Mutations in a minibinder against a bifunctional uridylyltransferase/uridylyl-removing enzyme

The starting design was a 66-residue helical minibinder whose second helix lay across strands of the target, a bifunctional uridylyltransferase/uridylyl-removing enzyme from Burkholderiales (possibly a single domain of it). All structures and binding changes here were computed, and none was observed experimentally.

Target: MVKCRLATIGEGLQVTVYLKDQPDLFARICSYFDQKNFSILDAKIHTTRHGYALDTFLVTEPNFANNYRDIISLIEHELTHLLSSAEPLPEPKRGRLSRLSRTFPITPTVDLRADERGQYYLLTVSANDRNGLLYAIASVLATYRISLHTAKIMTLGERVEDVFLVDGPTLNNARSQIQLETDLLDALRV

Starting binder: ALREILRIIKKALKKLEKNLRKTIKELKKTSDKDERKNILDNFFLDQLEFIFDAEEEIEEVIRRAQ

Predicted complex (target, then binder):
């Protein structure tokens, strides 16, 4: 089920995906919005104990207000079709920093830490916001076959603060963890 | 820990009730089958979001208590 509507808070479209979880679901959704030149302002990801995903995105695009009903229908149709296909993920684009972010850049950070039970890892990412940033992150996670269980994506002015609850066989090896963190830092650079 | 969990549950129940009342008002404004389906689909997804938000907050409280 894919539902799109005008956001109740702020400006933009709220897009909600509720379906049985699948590999690279988050990356596929991020890819779709990146290809359509939508900015993802916020996202909240839930994966249930029964293997269902409930992913909610707040997205905007410069001209959506002029024809939002057609855009709503288009997103619901195209994203439903994309999520039922197995097409390869495209290469992420490198977006441009805002003028304010170029004047006051922050150093990107990546922190990966196991939870107390050792079942999951908490991945925290902080960086300056740019177009395609979220898809760049999602692409690295997909490359390492990271399973995403929950995520909170927050845009805070000129930066993003992203928290992911993840697992996967790659995370059981310290060398692989270091490589993942390195690739994430490289993806966060403009 | 128990006190904070109860606060989370009470907040979630208020959100669920408010959303139900809003949805009932919206349904009374239309008899169109497609519009009613859209209203109910959005209601269902919003209810799930409130429940899962509360579940995650509760699990975080439990993790901090360990």
């Amino acid at each position: 089920m894919v539902k799109c509507r005008l956001a109740t808070i702020g400006e933009g479209l709220q897009v909600t995906v509720y379906l049985k979880d699948q590999p690279d679901l988050f990356a596929r959704i991020c890819s779709y919005f990146d290809q359509k030149n939508f900015s993802i302002l916020d996202a909240k990801i839930h994966t249930t104990r029964h293997g269902y995903a409930l992913d909610t995105f707040l997205v905007t695009e410069p001209n959506f207000a002029n024809n939002y009903r057609d855009i709503i229908s288009l997103i619901e149709h195209e994203l439903t079709h994309l999520l039922s296909s197995a097409e390869p993920l495209p290469e992420p684009k490198r977006g441009r920093l805002s003028r304010l972010s170029r004047t006051f850049p922050i150093t990107p950070t990546v922190d990966l830490r196991a939870d107390e039970r050792g079942q999951y890892y908490l991945l925290t990412v902080s960086a300056n916001d740019r177009n395609g940033l979220l898809y760049a992150i999602a692409s690295v996670l997909a490359t390492y076959r990271i399973s995403l269980h929950t995520a909170k994506i927050m845009t805070l002015g000129e930066r993003v603060e992203d928290v992911f609850l993840v697992d996967g066989p790659t995370l059981n090896n310290a060398r692989s963890q270091i490589q993942l963190e390195t690739d994430l830092l490289d993806a966060l650079r403009v | 820990a128990l006190r904070e969990i109860l606060r989370i549950i009470k907040k979630a129940l208020k959100k669920l009730e408010k959303n139900l009342r809003k949805t009932i008002k919206e349904l009374k404004k239309t008899s169109d089958k497609d519009e009613r389906k859209n209203i109910l689909d959005n209601f269902f997804l919003d209810q799930l979001e409130f429940i899962f938000d509360a579940e995650e907050e509760i699990e975080e409280v439990i993790r901090r208590a360990q």

Binder F44, L45, L48 and F52 formed a hydrophobic face, while acidic side chains paired with target K3, R5, K44 and R49. Each round mutated the best design so far, called the template.

Round 1. N38K, F44W and E56Y replaced a hydrogen bond to target K3, packing on target Y18, and contacts with target H46 and T150, respectively. Together they were a large predicted loss for binding. The variant had no reliable pose, though lysine near target K3 may have been repelled.

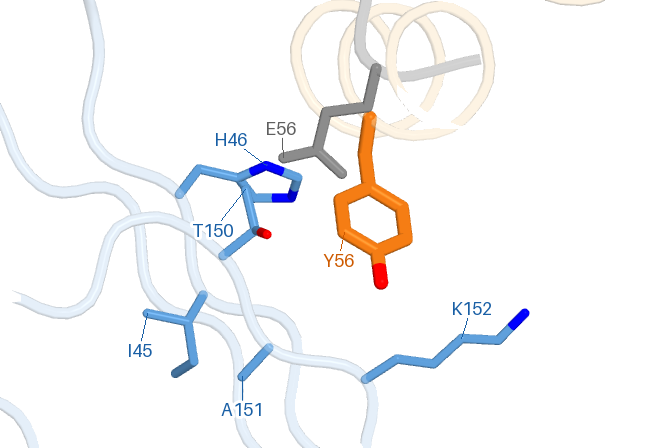
E56Y near target H46 and T150, with the old side chain gray, the new one orange and target residues blue. Throughout, dashed lines are the polar contacts of just the one model drawn; only those that persist from model to model count as bonds in the text.

Round 2. L45F enlarged a leucine packed against target M1, K3, T16 and Y18, while E55M and E59R removed salt bridges to target R49. Predicted affinity decreased relative to the template. The placement became uncertain, perhaps because the ring crowded the leucine's site or arginine repelled target R49.

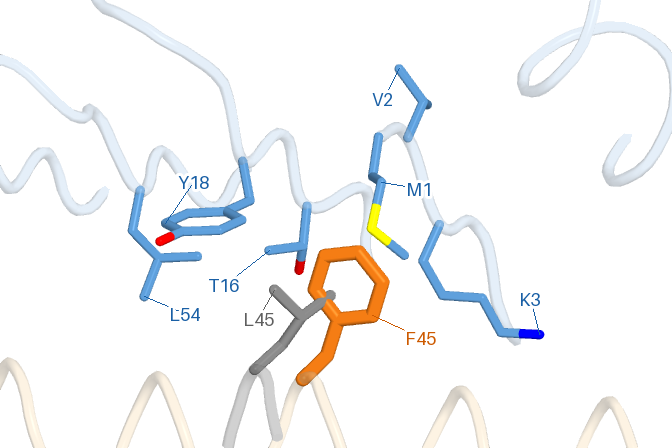
L45F among target M1, K3, T16 and Y18.

Round 3. N38K, L48Y and F52T altered residues touching target K3, target Y18, and target H46, T48 and L54, respectively. The model gave much looser binding and no dependable pose. Two added hydroxyls may have disturbed the hydrophobic face.

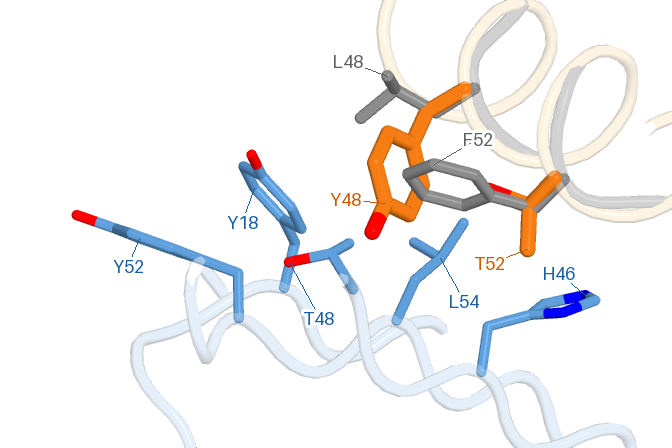
L48Y and F52T near target Y18, H46 and L54, with the variant laid onto the earlier pose.

Round 4. F44I and E56Q changed residues resting on target Y18 and on target H46 and T150, and D46A removed a salt bridge to target R5. The set was a large computed loss. No pose could be trusted, but removing two negative charges plausibly suited this basic surface poorly.

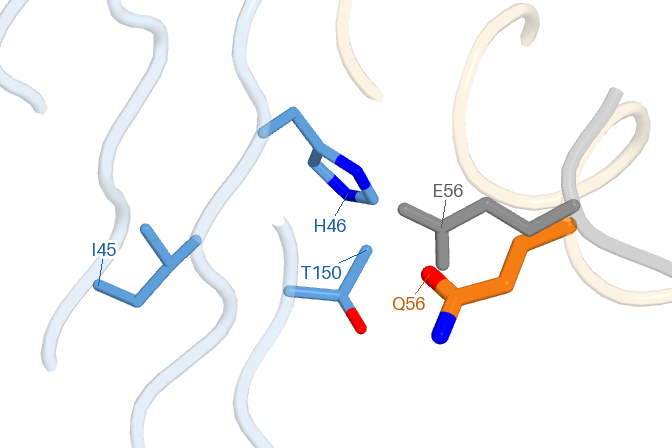
E56Q beside target H46 and T150.

Round 5. N42E, L48I and E49D replaced packing on target R5, packing on target Y18 and a hydrogen bond to target T56. Modelled affinity fell below that of the template, and the pose was unresolved. Aspartate may have lacked glutamate's reach, and isoleucine favors a helix less than leucine does.

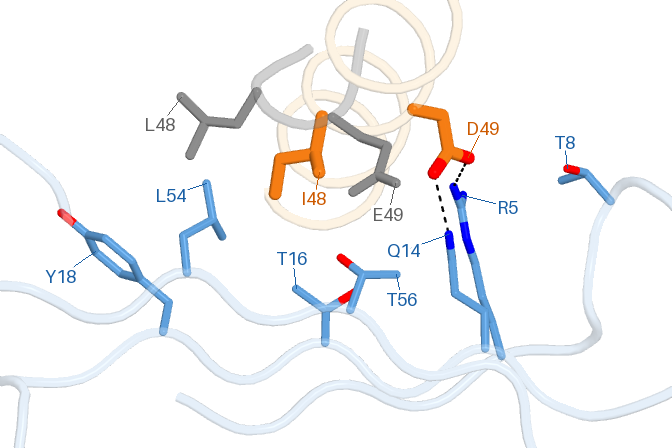
E49D and L48I near target T16, Y18 and T56.

Round 6. D41F removed a salt bridge to target K3, E55D shortened a partner of target R49, and R63P replaced a residue grazing target E116. Binding was predicted to be much looser, with no reliable placement. Proline, which lacks a backbone NH, could have distorted the helix.

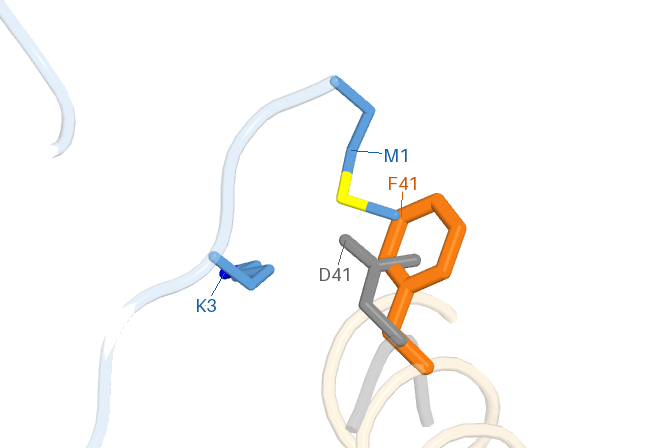
D41F beside target M1 and K3.

Round 7. F52A removed a ring packed on target H46, T48 and L54, and Q66L changed the terminal residue, which brushed target E116 and R117. The pair was about binding-neutral in the model and was not kept. Binder A52 touched only target H46, L66 made no stable contact, and E55 gained packing on target R49. The phenyl ring therefore seemed dispensable here.

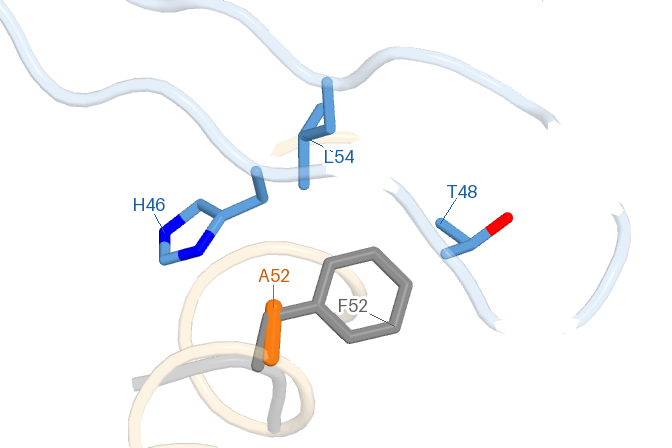
F52A facing target H46, T48 and L54.

Round 8. D41E lengthened a partner of target K3, E56A removed a hydrogen bond to target H46, and Q66R changed the loosely held terminus. Predicted affinity roughly matched that of the template, which stayed. Binder E41 kept the salt bridge and reached target M1, while A56 only grazed target H46 and R66 had no lasting contact. Binder E59 lost its bridge to target R49. These changes may have offset one another.

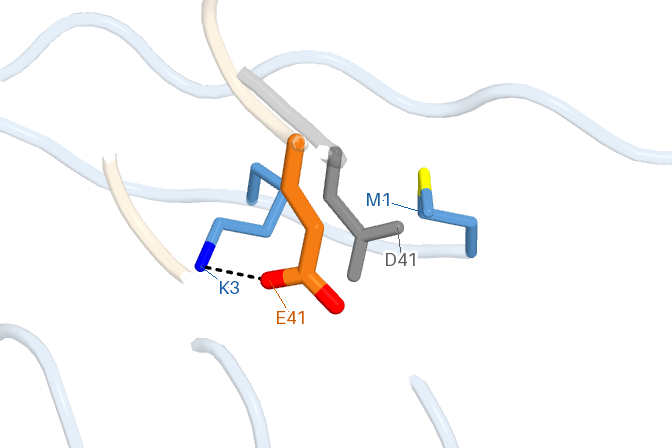
D41E beside target M1 and K3.

Round 9. F44H and L45F altered residues packed around target Y18, and E49K replaced the hydrogen-bond partner of target T56. Computed binding was much looser, and the pose was uncertain. A lysine may have been unwelcome on this basic face, and L45F had again accompanied a loss.

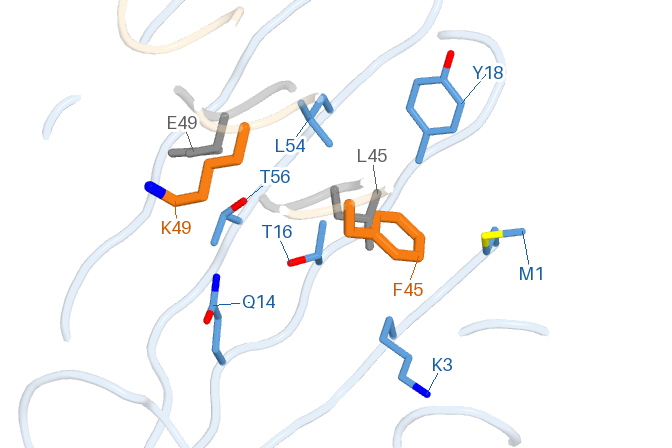
L45F and E49K near target T16, Y18 and T56.

Round 10. F52Y, E56Y and E59Y changed a ring on target H46, T48 and L54, a glutamate on target H46 and T150, and a partner of target R49. They were a large predicted gain and became the template. Binder Y52 packed on target H46 and T48 and hydrogen-bonded to the backbone of target R49. Binder Y56 packed on target T150, and Y59 packed on target D115 and L165 and hydrogen-bonded to D115. Tyrosine's combination of ring and hydroxyl probably suited this mixed surface, outweighing the loss of binder D41's salt bridge. No single mutation could be credited, and E56Y had also been in the unfavorable set of round 1.

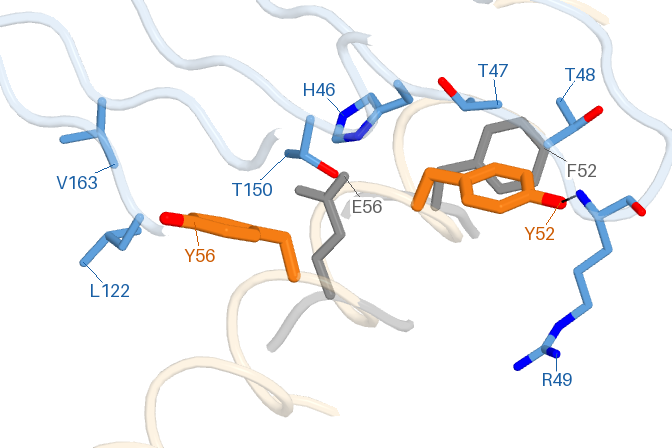
F52Y and E56Y near target H46, T48, R49 and T150.

Round 11. K14R changed a first-helix residue away from the interface, and N42W replaced an asparagine packed on target R5. Predicted affinity increased, and both were carried forward. Binder W42 spread over target K3, C4, R5, Q14 and T16, while binder R14 stayed out of contact. Binder D41 regained its bridge to target K3, and E49 formed one to target K44. The broad indole was the likelier cause, although it was not tested alone.

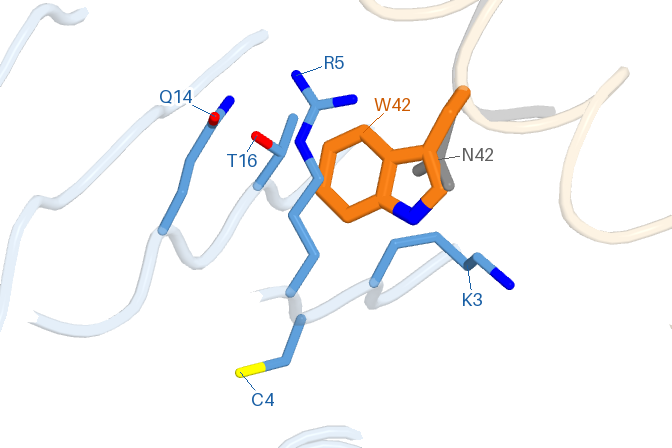
N42W against target K3, C4, R5, Q14 and T16.

Round 12. L16M and E60L changed residues without stable target contacts, and F44Q replaced a ring packed on target Y18. The model gave tighter binding, so this became the template. Binder Q44 only skimmed target Y18, and M16 and L60 remained out of contact. Binder R63, however, now hydrogen-bonded to the backbone of target R113 and A114 and packed on target D115. The mutated residues' own contacts did not explain the gain, which may have been indirect.

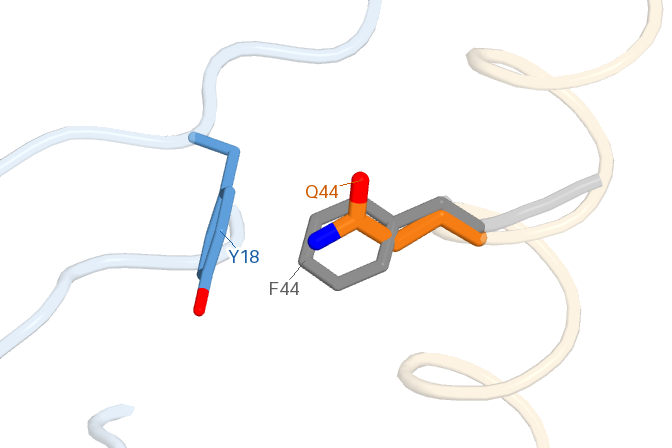
F44Q beside target Y18.

Round 13. L45R replaced the leucine on target M1, K3, T16 and Y18, D53E lengthened a partner of target K44 and H46, and R63H replaced the new backbone contact. This was a large modelled loss, without a dependable pose. Placing a positive charge in the leucine's site, beside target K3, was probably costly.

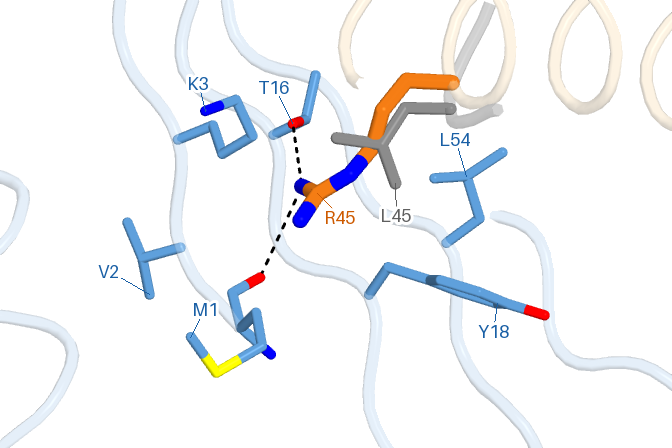
L45R among target M1, K3, T16 and Y18.

Round 14. D53G removed the side chain bonded to target K44 and H46, E55L changed a residue now grazing target R49, and Q66G removed packing on target E116. Predicted affinity fell far below the template's. Both glycines made only faint contact, and L55 made none that lasted. Binder E49 traded its bridge to target K44 for a hydrogen bond to target H46, and binder Y52 and Y59 lost their hydrogen bonds. Glycine at 53 may have weakened both this polar network and the helix.

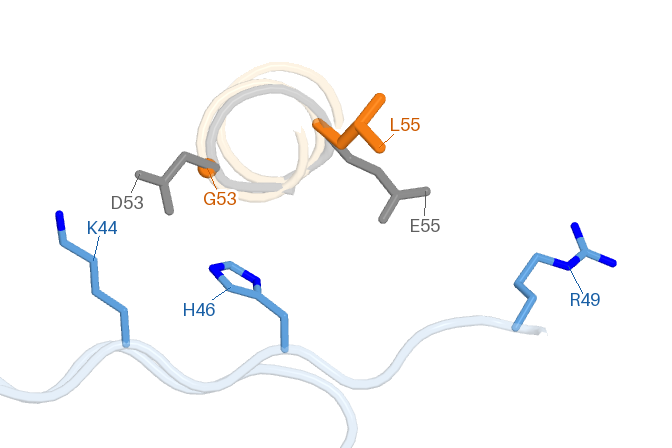
D53G and E55L near target K44, H46 and R49.

Round 15. D41W, Y52R and R63Q replaced the salt bridge to target K3, the ring on target H46 and T48, and the backbone bonds to target R113 and A114. Computed binding was much looser. Binder W41 packed on target M1 and K3, R52 only on target H46, and Q63 only on target D115. Binder L45 shifted from target M1, K3 and Y18 to L54. The remaining packing apparently could not replace the polar anchors.

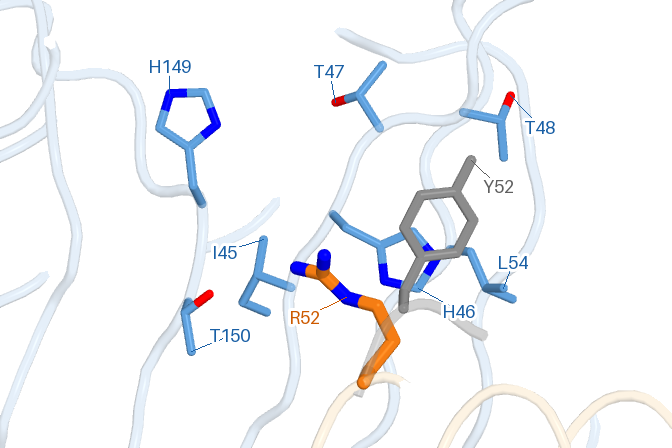
Y52R near target H46, T48 and L54.

Round 16. N38S shortened the hydrogen-bond partner of target K3, and Y56N removed the ring on target T150. The pair was a large predicted loss, and the placement was unreliable. Either shorter side chain may have fallen out of reach, although alanine at 56 had been tolerated in an earlier template.

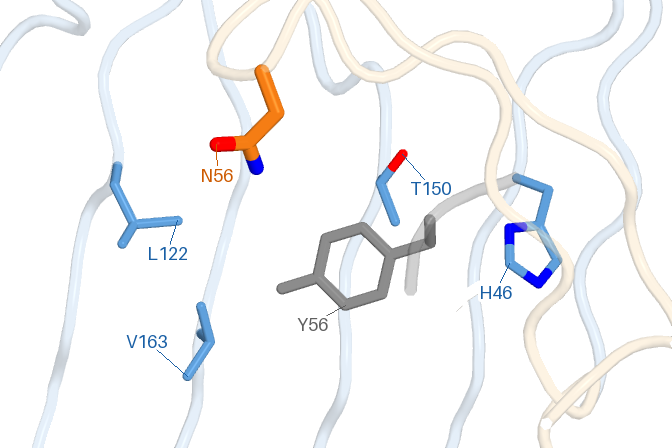
Y56N near target H46 and T150, with the variant laid onto the earlier pose.

Round 17. Q44T changed a residue skimming target Y18, and R63K replaced the arginine bonded to target R113 and A114 and packed on D115 and L122. Modelled affinity decreased. Neither new residue held a contact, and binder Y52 lost its hydrogen bond. Lysine kept the charge, suggesting that arginine's flat, hydrogen-bonding guanidinium group was what mattered.

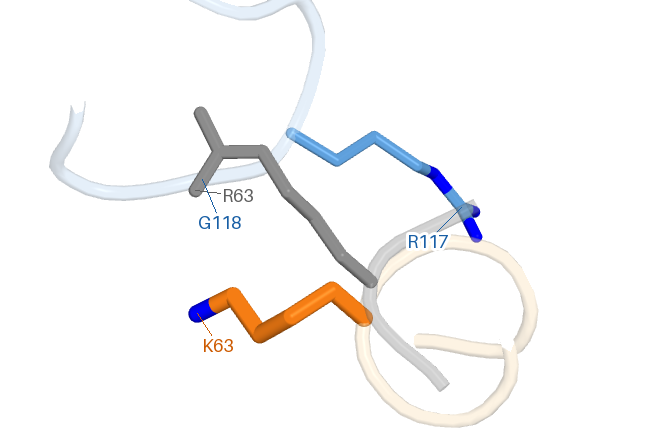
R63K near target R117 and G118, with the old binder laid onto the new pose.

Round 18. W42Q and L45S shrank the residues covering target M1, K3, C4, R5, Q14, T16 and Y18. Predicted binding was much looser, with no trustworthy pose. Smaller polar side chains probably left this patch poorly covered.

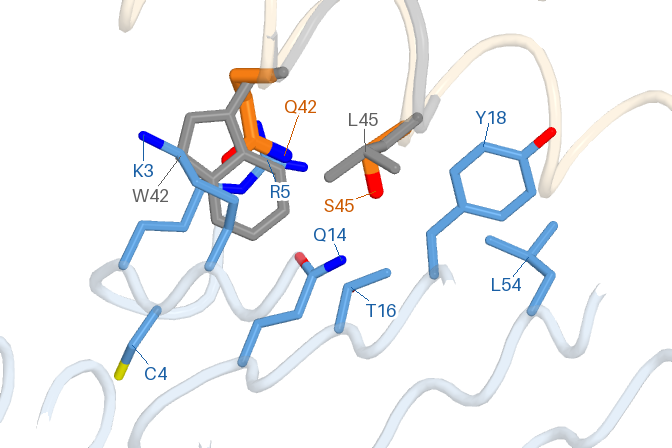
W42Q and L45S near target K3, R5, T16 and Y18, with the variant laid onto the earlier pose.

The best design came from round 12 and carried K14R, L16M, N42W, F44Q, F52Y, E56Y, E59Y and E60L. It had a confidently modelled interface and was predicted to bind far better than the start.

Final binder: ALREILRIIKKALRKMEKNLRKTIKELKKTSDKDERKNILDWFQLDQLEFIYDAEYEIYLVIRRAQ

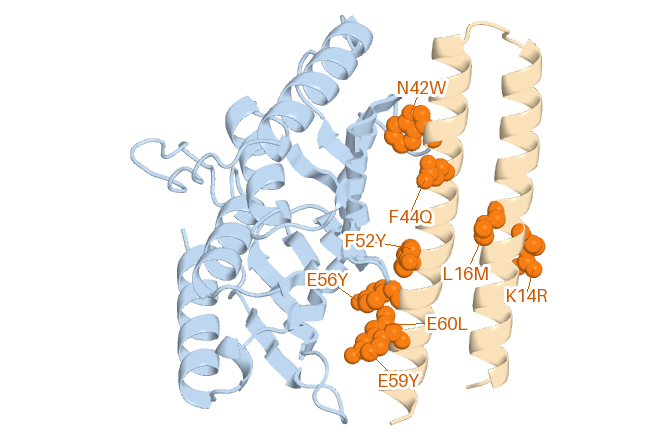
The final complex, with the target pale blue, the binder pale orange and the mutated side chains as orange spheres.

Because mutations came in groups, preferences at single positions remained inferences. The predictions favored tryptophan at binder position 42 and leucine at 45, covering the strands around target K3 and T16, with binder L48 on target Y18. They favored binder N38 and acids at 41, 46, 49 and 53 facing target K3, R5 and K44. Further along, they favored tyrosines at binder 52, 56 and 59 against target H46, T150 and D115, and arginine at 63 against the backbone of target R113 and A114. Binder position 44 did not need a ring. The predictions argued against replacing binder L45, adding positive charge near the target's lysines, and putting glycine or proline within the binding helix.